# Mutating an antibody Fv against a putative bacterial toxin

The target was the toxin component of a putative bacterial toxin-antitoxin system.

Target sequence: MERIDIIGFLRNEKEDLKKKFGVISIGLFGSFAKGNQQHESDIDLLVELSEPSFDSLAGLQLHLEKKLGKSVDLVRKRKGLSDRFLKRIERDIQYA

Starting Fv: VH: QVQLVQSGAEVKKPGASVKVSCKASGYTFTNSWMHWVRQAPGQGLEWMGYIIEDDGRTNYHQNFKDRVTMTRDTSISTAYMELSRLRSDDTAVYYCARQGIPTRTGTIERPWGQGTTVTVSS VL: DIVMSQSPSSLSASVGDRVTITCKSSQSIYNSNTGINGLAWYQQKPGKSPKLLIYWASYRASGVPDRFSGSGSGTDFTLTISSLQPEDFATYYCQQSYRGYTFGQGTKLEIK

The predicted pose of the binder on its target:
């Protein structure tokens, strides 16, 4: 599974993710975005939700893991994210 | 192993305020909801509200929203609950409880603090 | 508020018994978008903090013995203890998380 497969899936699912989970934006970062992933690598996603709740965010994670067949690590986009983290991922992040 | 350690017991007079602390260790103080729940003597559990630990947004139960303030200090991994205009029926054990996003195992932990007894007596 | 009603309020049972506790919500707590029933079960022993047993109606929390199971959907939920042990003496609470957070009134389980 490569970066283009993940992005293609997310783009195809975008309206459903918005309807079911309130996803405003979703971007791929980390090893899969860089193309240096290993077999056991997690898929790292930066998500923005319109009304974040534990159940919606945890439900989204499980939904994506089921569909992608890999572990997914969700980071919620928010004002409290560190500038260091944002600068580290900005080079390679790809939004769906 | 996640641990939540709460501040010690408090005795207050009616009309005063109380501020209970809840210090977390063993996890990052992000991607989680810190809940506050109280239990009056011999009674059941009553949800008071939560704070989202990493951005400070709160959601208070209607019964408390005019009297409760929940805050946190991420630099010391500590959440706070302050209840003002105390009444005798606010006498209870106050708990913090963490609700975090599932980890790699797909299972959920919801650790609770040991509880803080607040006694309001005239 | 969504009201959570537990039944029974208390019961006595012997070690080895199968025990069931029910919880009814005043409205459905099934989220058709996420597929989640926002229902949890907690165990609380005297003088101790509550401990999560079950979340999302049927998922066992970390470290919870497999004799504990949850079932149900919508408005009707059940906690089952398949073979009661002496350490299971406690009060049990259900909690909804679909709209706000509310607890049931509790079920006290006493061992004969």

Numbering is sequential along each chain, and binder residues are marked VH or VL. All complexes were modeled, so every structure and binding outcome is a prediction, not a measurement.

The site centered on a largely hydrophobic target helix spanning F54 to L62. VH W33, Q99 and I108 gathered around target F54, while VL W56 and S97 hydrogen-bonded to target D55. On one flank, VH D54 and D55 formed salt bridges with target R78 and R76, respectively. On the other, CDR-L1 met target K20 and F21.

## 1. VH I101L

Against the starting design, VH I101L was predicted to give a better binder. In CDR-H3, the isoleucine had rested against target L57, and leucine reached target A58 as well. Moving the side chain's branch outward probably suited the helix surface. VH D54 also gained a backbone hydrogen bond to target R78. This variant became the baseline.

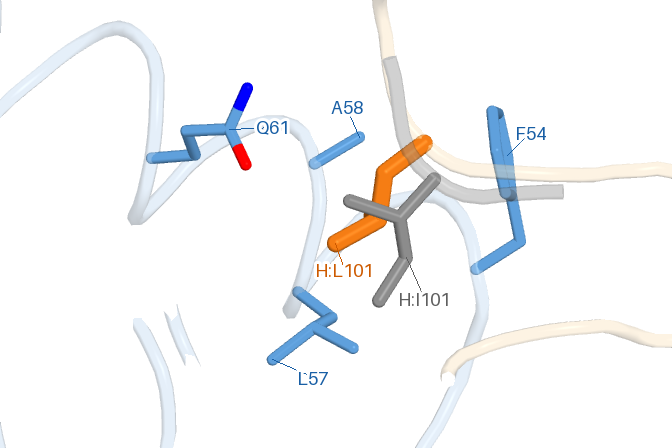
VH I101L, with the old side chain gray, the new one orange, and target F54, L57, A58 and Q61 blue. Only one of the repeated predictions is pictured each time, with dashes for its possible hydrogen bonds; the text counts only contacts that most of the models share.

## 2. VH N31I

In the modeled complex, VH N31I reduced affinity. The CDR-H1 asparagine had touched target L57 and hydrogen-bonded to the backbone of target L74. Isoleucine added contact with target V75 and R76 but could not make that bond, apparently a poor trade beside an exposed backbone group. The baseline stood.

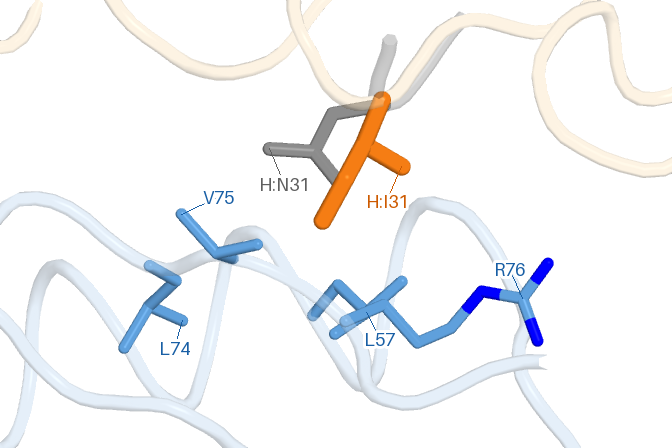
VH N31I with target L57, L74, V75 and R76.

## 3. VL T34N

The VL T34N variant was predicted to bind more tightly than the baseline. Threonine in CDR-L1 had contacted target F21. Asparagine kept that contact, leaned against target K20 and hydrogen-bonded to its backbone, plausibly because an amide reaches farther than threonine's hydroxyl. The mutation was carried forward.

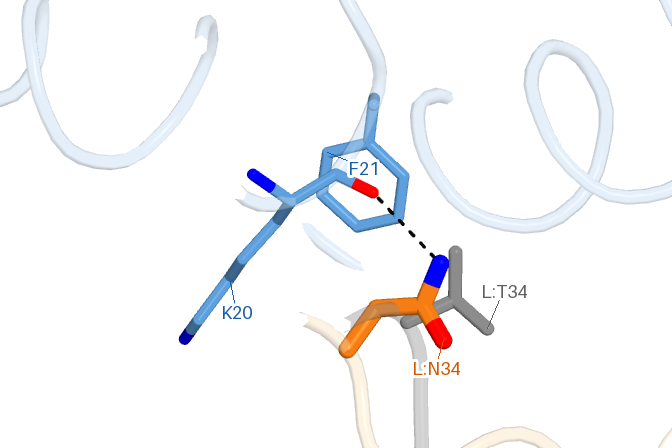
VL T34N with target K20 and F21.

## 4. VH R110T/VL N33S

VH R110T/VL N33S was computed to be a better binder than the baseline. VH R110 had grazed target F54, whereas threonine made no lasting contact. VL N33 had rested on target K19, whereas serine only brushed K19 and K20. These lighter contacts did not explain the gain, and neither mutation was tested alone. Both entered the baseline.

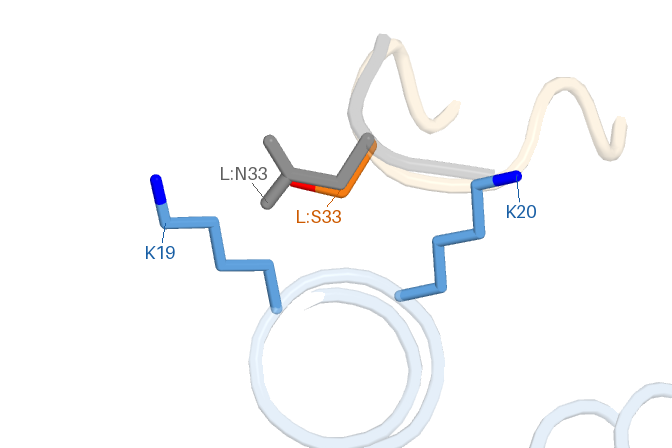
VL N33S with target K19 and K20.

## 5. VH I52R

VH I52R lowered the predicted binding strength and was dropped. The CDR-H2 isoleucine had only skimmed target R76, and arginine put a positive charge beside it. Repulsion may have contributed, but distant contacts also disappeared, including VH L101 with target Q61. This suggested that the nonpolar isoleucine had helped position the binding loops.

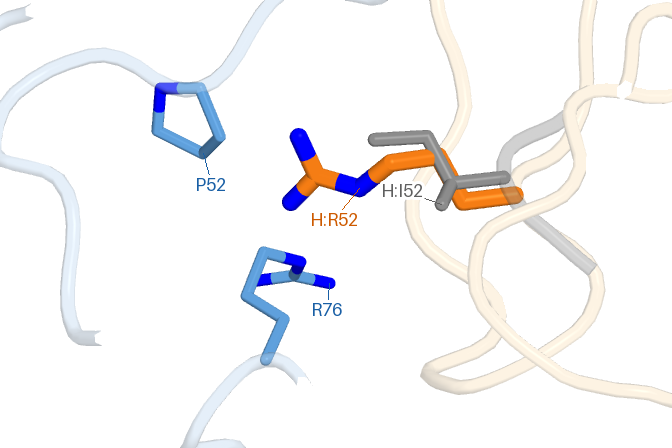
VH I52R with target P52 and R76.

## 6. VH D54R

Computed against the baseline, VH D54R was strongly negative for binding. The CDR-H2 aspartate had formed a salt bridge with target R78. Arginine still touched R78, and VH D55 took up a salt bridge to it, but VH N31 and W33 lost contact with target L57. Placing a positive charge against this basic patch was the likely cause. Aspartate stayed.

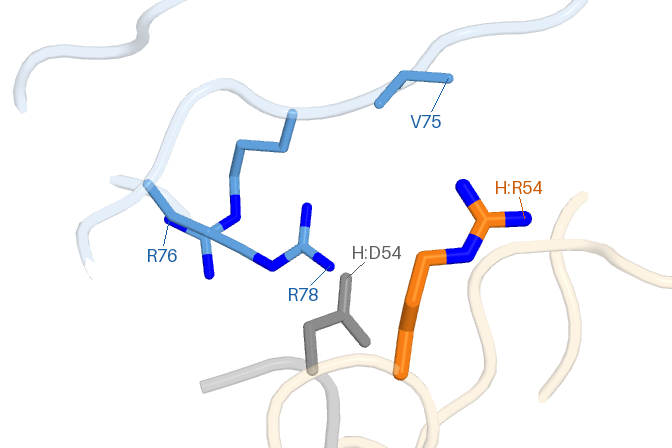
VH D54R with target V75, R76 and R78.

## 7. VL N34W/I36Y

Against the baseline, VL N34W/I36Y was predicted to give a far poorer binder. Tryptophan extended to target G59 but gave up the hydrogen bond to the K20 backbone. Tyrosine hydrogen-bonded to target D55, which isoleucine had only grazed, while VL W56 lost its packing against target D55 and G59. Crowding and the lost backbone bond were both plausible causes, though the mutations could not be judged separately. Neither was kept.

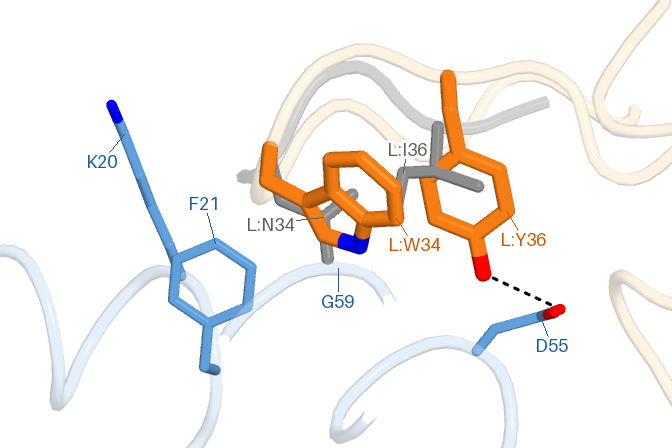
VL N34W/I36Y with target K20, F21, D55 and G59.

## 8. VL S33K

In the modeled complex, VL S33K was roughly affinity-neutral. Like serine, lysine made only glancing contact with target K19 and K20, consistent with a tolerant rim position. The hydrogen bond from VH R104 to target S71 disappeared at no evident cost. The baseline retained serine.

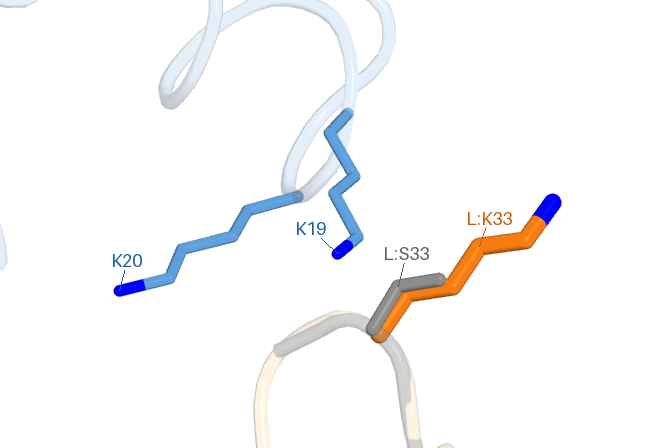
VL S33K with target K19 and K20.

## 9. VH L101I/VL S33K

The VH L101I/VL S33K variant was predicted to bind far less tightly than the baseline. Isoleucine kept contact with target L57 and Q61 but lost A58, while the lysine remained peripheral. Because VL S33K alone had been about neutral, the reversion at VH 101 was the likely cause, in agreement with variant 1. The pair was discarded.

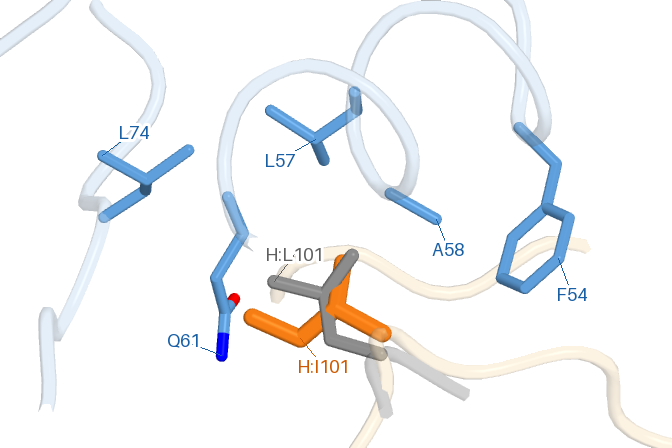
VH L101I with target F54, L57, A58, Q61 and L74.

## 10. VH I108F

VH I108F was computed to be a much worse binder than the baseline. Phenylalanine preserved isoleucine's contact with target F54 and added A58. However, VH P102, in the same CDR-H3 loop, lost its backbone hydrogen bond to target Q61 and its contacts with A58 and L62. The larger ring probably pushed that part of the loop off the helix. Isoleucine stayed.

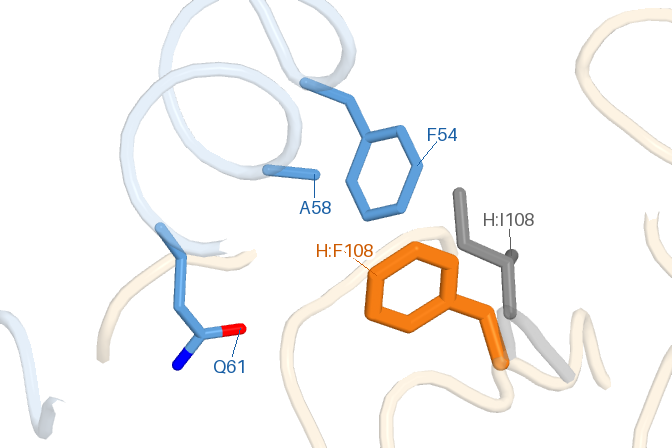
VH I108F with target F54, A58 and Q61.

## 11. VH R104Y

VH R104Y weakened predicted binding and was not kept. The CDR-H3 arginine had made a salt bridge with target D42 and a hydrogen bond to S71, whereas tyrosine simply lay against S71. Since that hydrogen bond had seemed dispensable in variant 8, the missing charge pair was the likelier explanation.

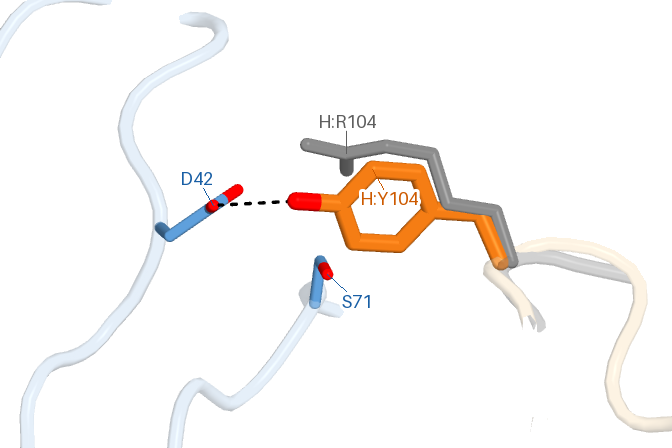
VH R104Y with target D42 and S71.

## 12. VH W33Y/VL N34Y

Computed against the baseline, VH W33Y/VL N34Y was strongly negative for binding. VH W33 in CDR-H1 had covered target S53, F54 and L57, and VL N34 had bonded to the target K20 backbone. The variant could not be placed reliably on the target, so its contacts were unknown, as was each mutation's share of the loss. The baseline stood.

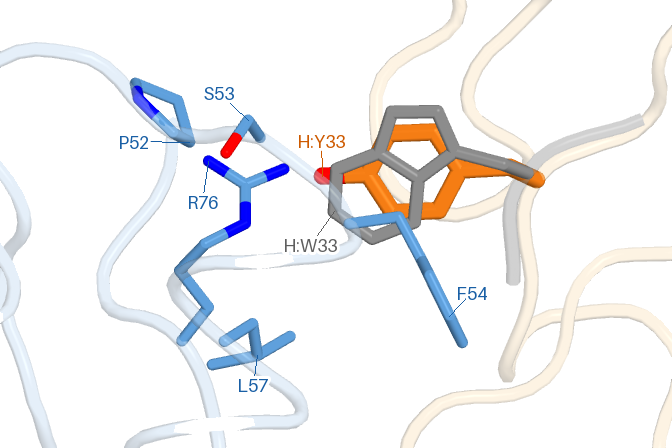
VH W33Y overlaid on the baseline pose, with target P52, S53, F54, L57 and R76.

## 13. VH W33Y/VL I36L

Against the baseline, VH W33Y/VL I36L was predicted to give a far poorer binder. VL I36 had only brushed target D55 and G59, yet the binding orientation again became uncertain. The mutation shared with variant 12 suggested that tyrosine could not replace tryptophan's broad ring, although VH W33Y was never tested alone. Both mutations were dropped.

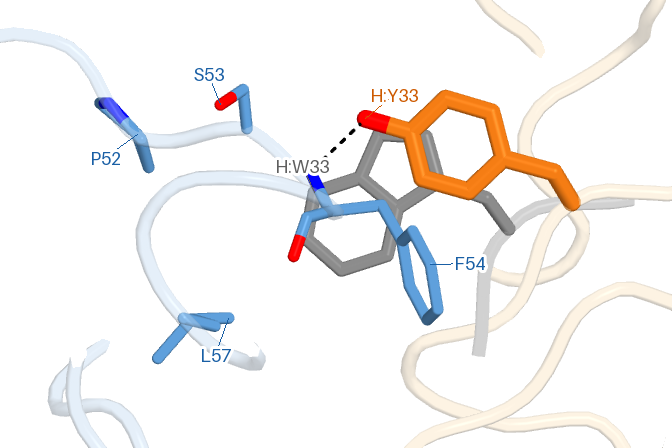
VH W33Y with target P52, S53, F54 and L57.

## 14. VH I52N

In the modeled complex, VH I52N sharply reduced affinity. Asparagine skimmed target R76 just as isoleucine had, so direct contact did not explain the result. As in variant 5, VH L101 lost contact with target Q61. With charged and neutral polar replacements both disfavored, a structural role for the hydrophobic side chain seemed likely. Isoleucine was retained.

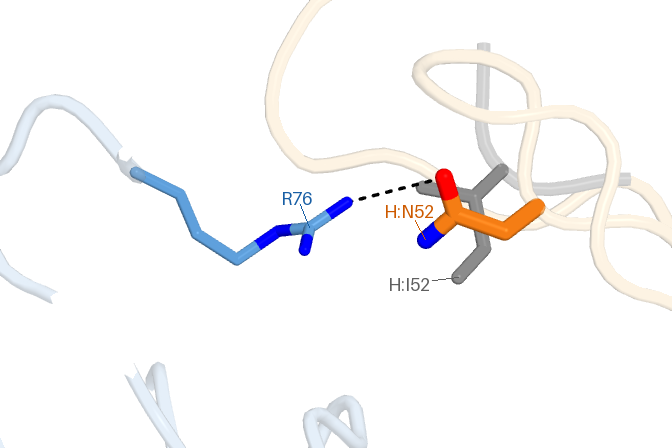
VH I52N with target R76.

## 15. VH G100F

The VH G100F variant was predicted to bind more tightly than the baseline. Like glycine, phenylalanine scarcely reached target F54, but other CDR-H3 contacts shifted. VH L101 exchanged target L57 for L62, VH I108 gained target A58, and VH R104 hydrogen-bonded to the target E40 backbone. Replacing a flexible glycine may have settled the loop into a better shape. The gain came despite the loss of the salt bridge between VH D54 and target R78, and the mutation was kept.

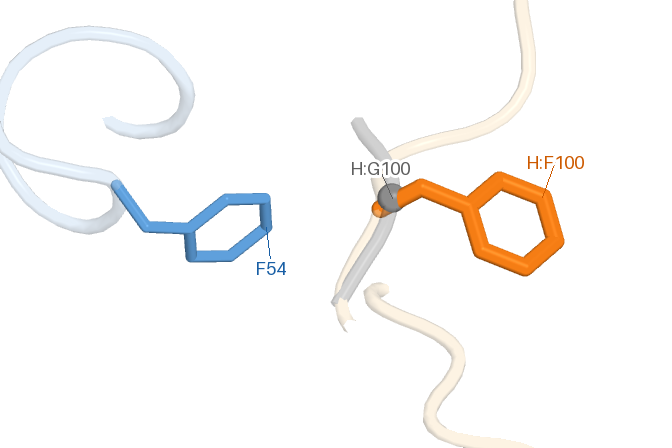
VH G100F with target F54.

## Final design

Variant 15 was the best overall, carrying VH G100F/I101L/R110T and VL N33S/T34N. It was predicted to bind far better than the starting Fv, and its interface was modeled with confidence.

Final Fv: VH: QVQLVQSGAEVKKPGASVKVSCKASGYTFTNSWMHWVRQAPGQGLEWMGYIIEDDGRTNYHQNFKDRVTMTRDTSISTAYMELSRLRSDDTAVYYCARQFLPTRTGTIETPWGQGTTVTVSS VL: DIVMSQSPSSLSASVGDRVTITCKSSQSIYNSSNGINGLAWYQQKPGKSPKLLIYWASYRASGVPDRFSGSGSGTDFTLTISSLQPEDFATYYCQQSYRGYTFGQGTKLEIK

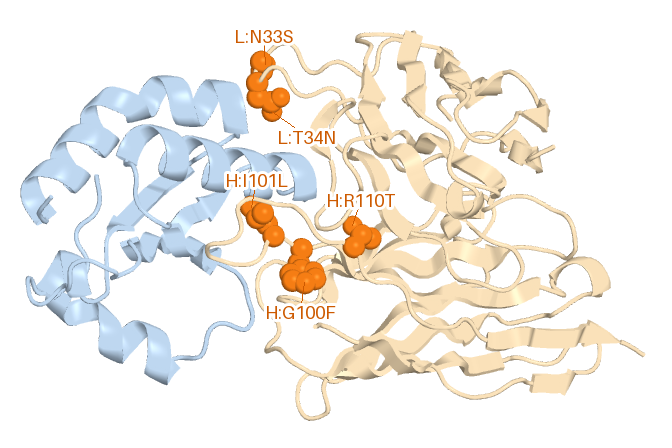
The whole final complex, with the target pale blue, the binder pale orange, and side chains that differ from the start as orange spheres.

## What this target wants from a binder

The predictions favored closely fitted hydrophobic side chains along the central target helix: leucine at VH 101, isoleucine at VH 108 and probably tryptophan at VH 33. VH Q99 against target F54, and VL W56 and S97 bonding to target D55, completed this core but were never varied. Isoleucine at VH 52 and phenylalanine at VH 100 were favored despite little direct contact, perhaps as loop supports.

Around the core, the models preferred polar partners. Asparagines at VH 31 and VL 34 bonded to the target backbone at L74 and K20. Arginine at VH 104 paired with target D42, and aspartates at VH 54 and 55 faced target R78 and R76.

The predictions argued against positive charge near those target arginines, polar residues at VH 52, and extra bulk at VH 108 or at VL 34 and 36 together. Larger side chains often touched more of the target, yet predicted binding fell when they cost an existing backbone hydrogen bond.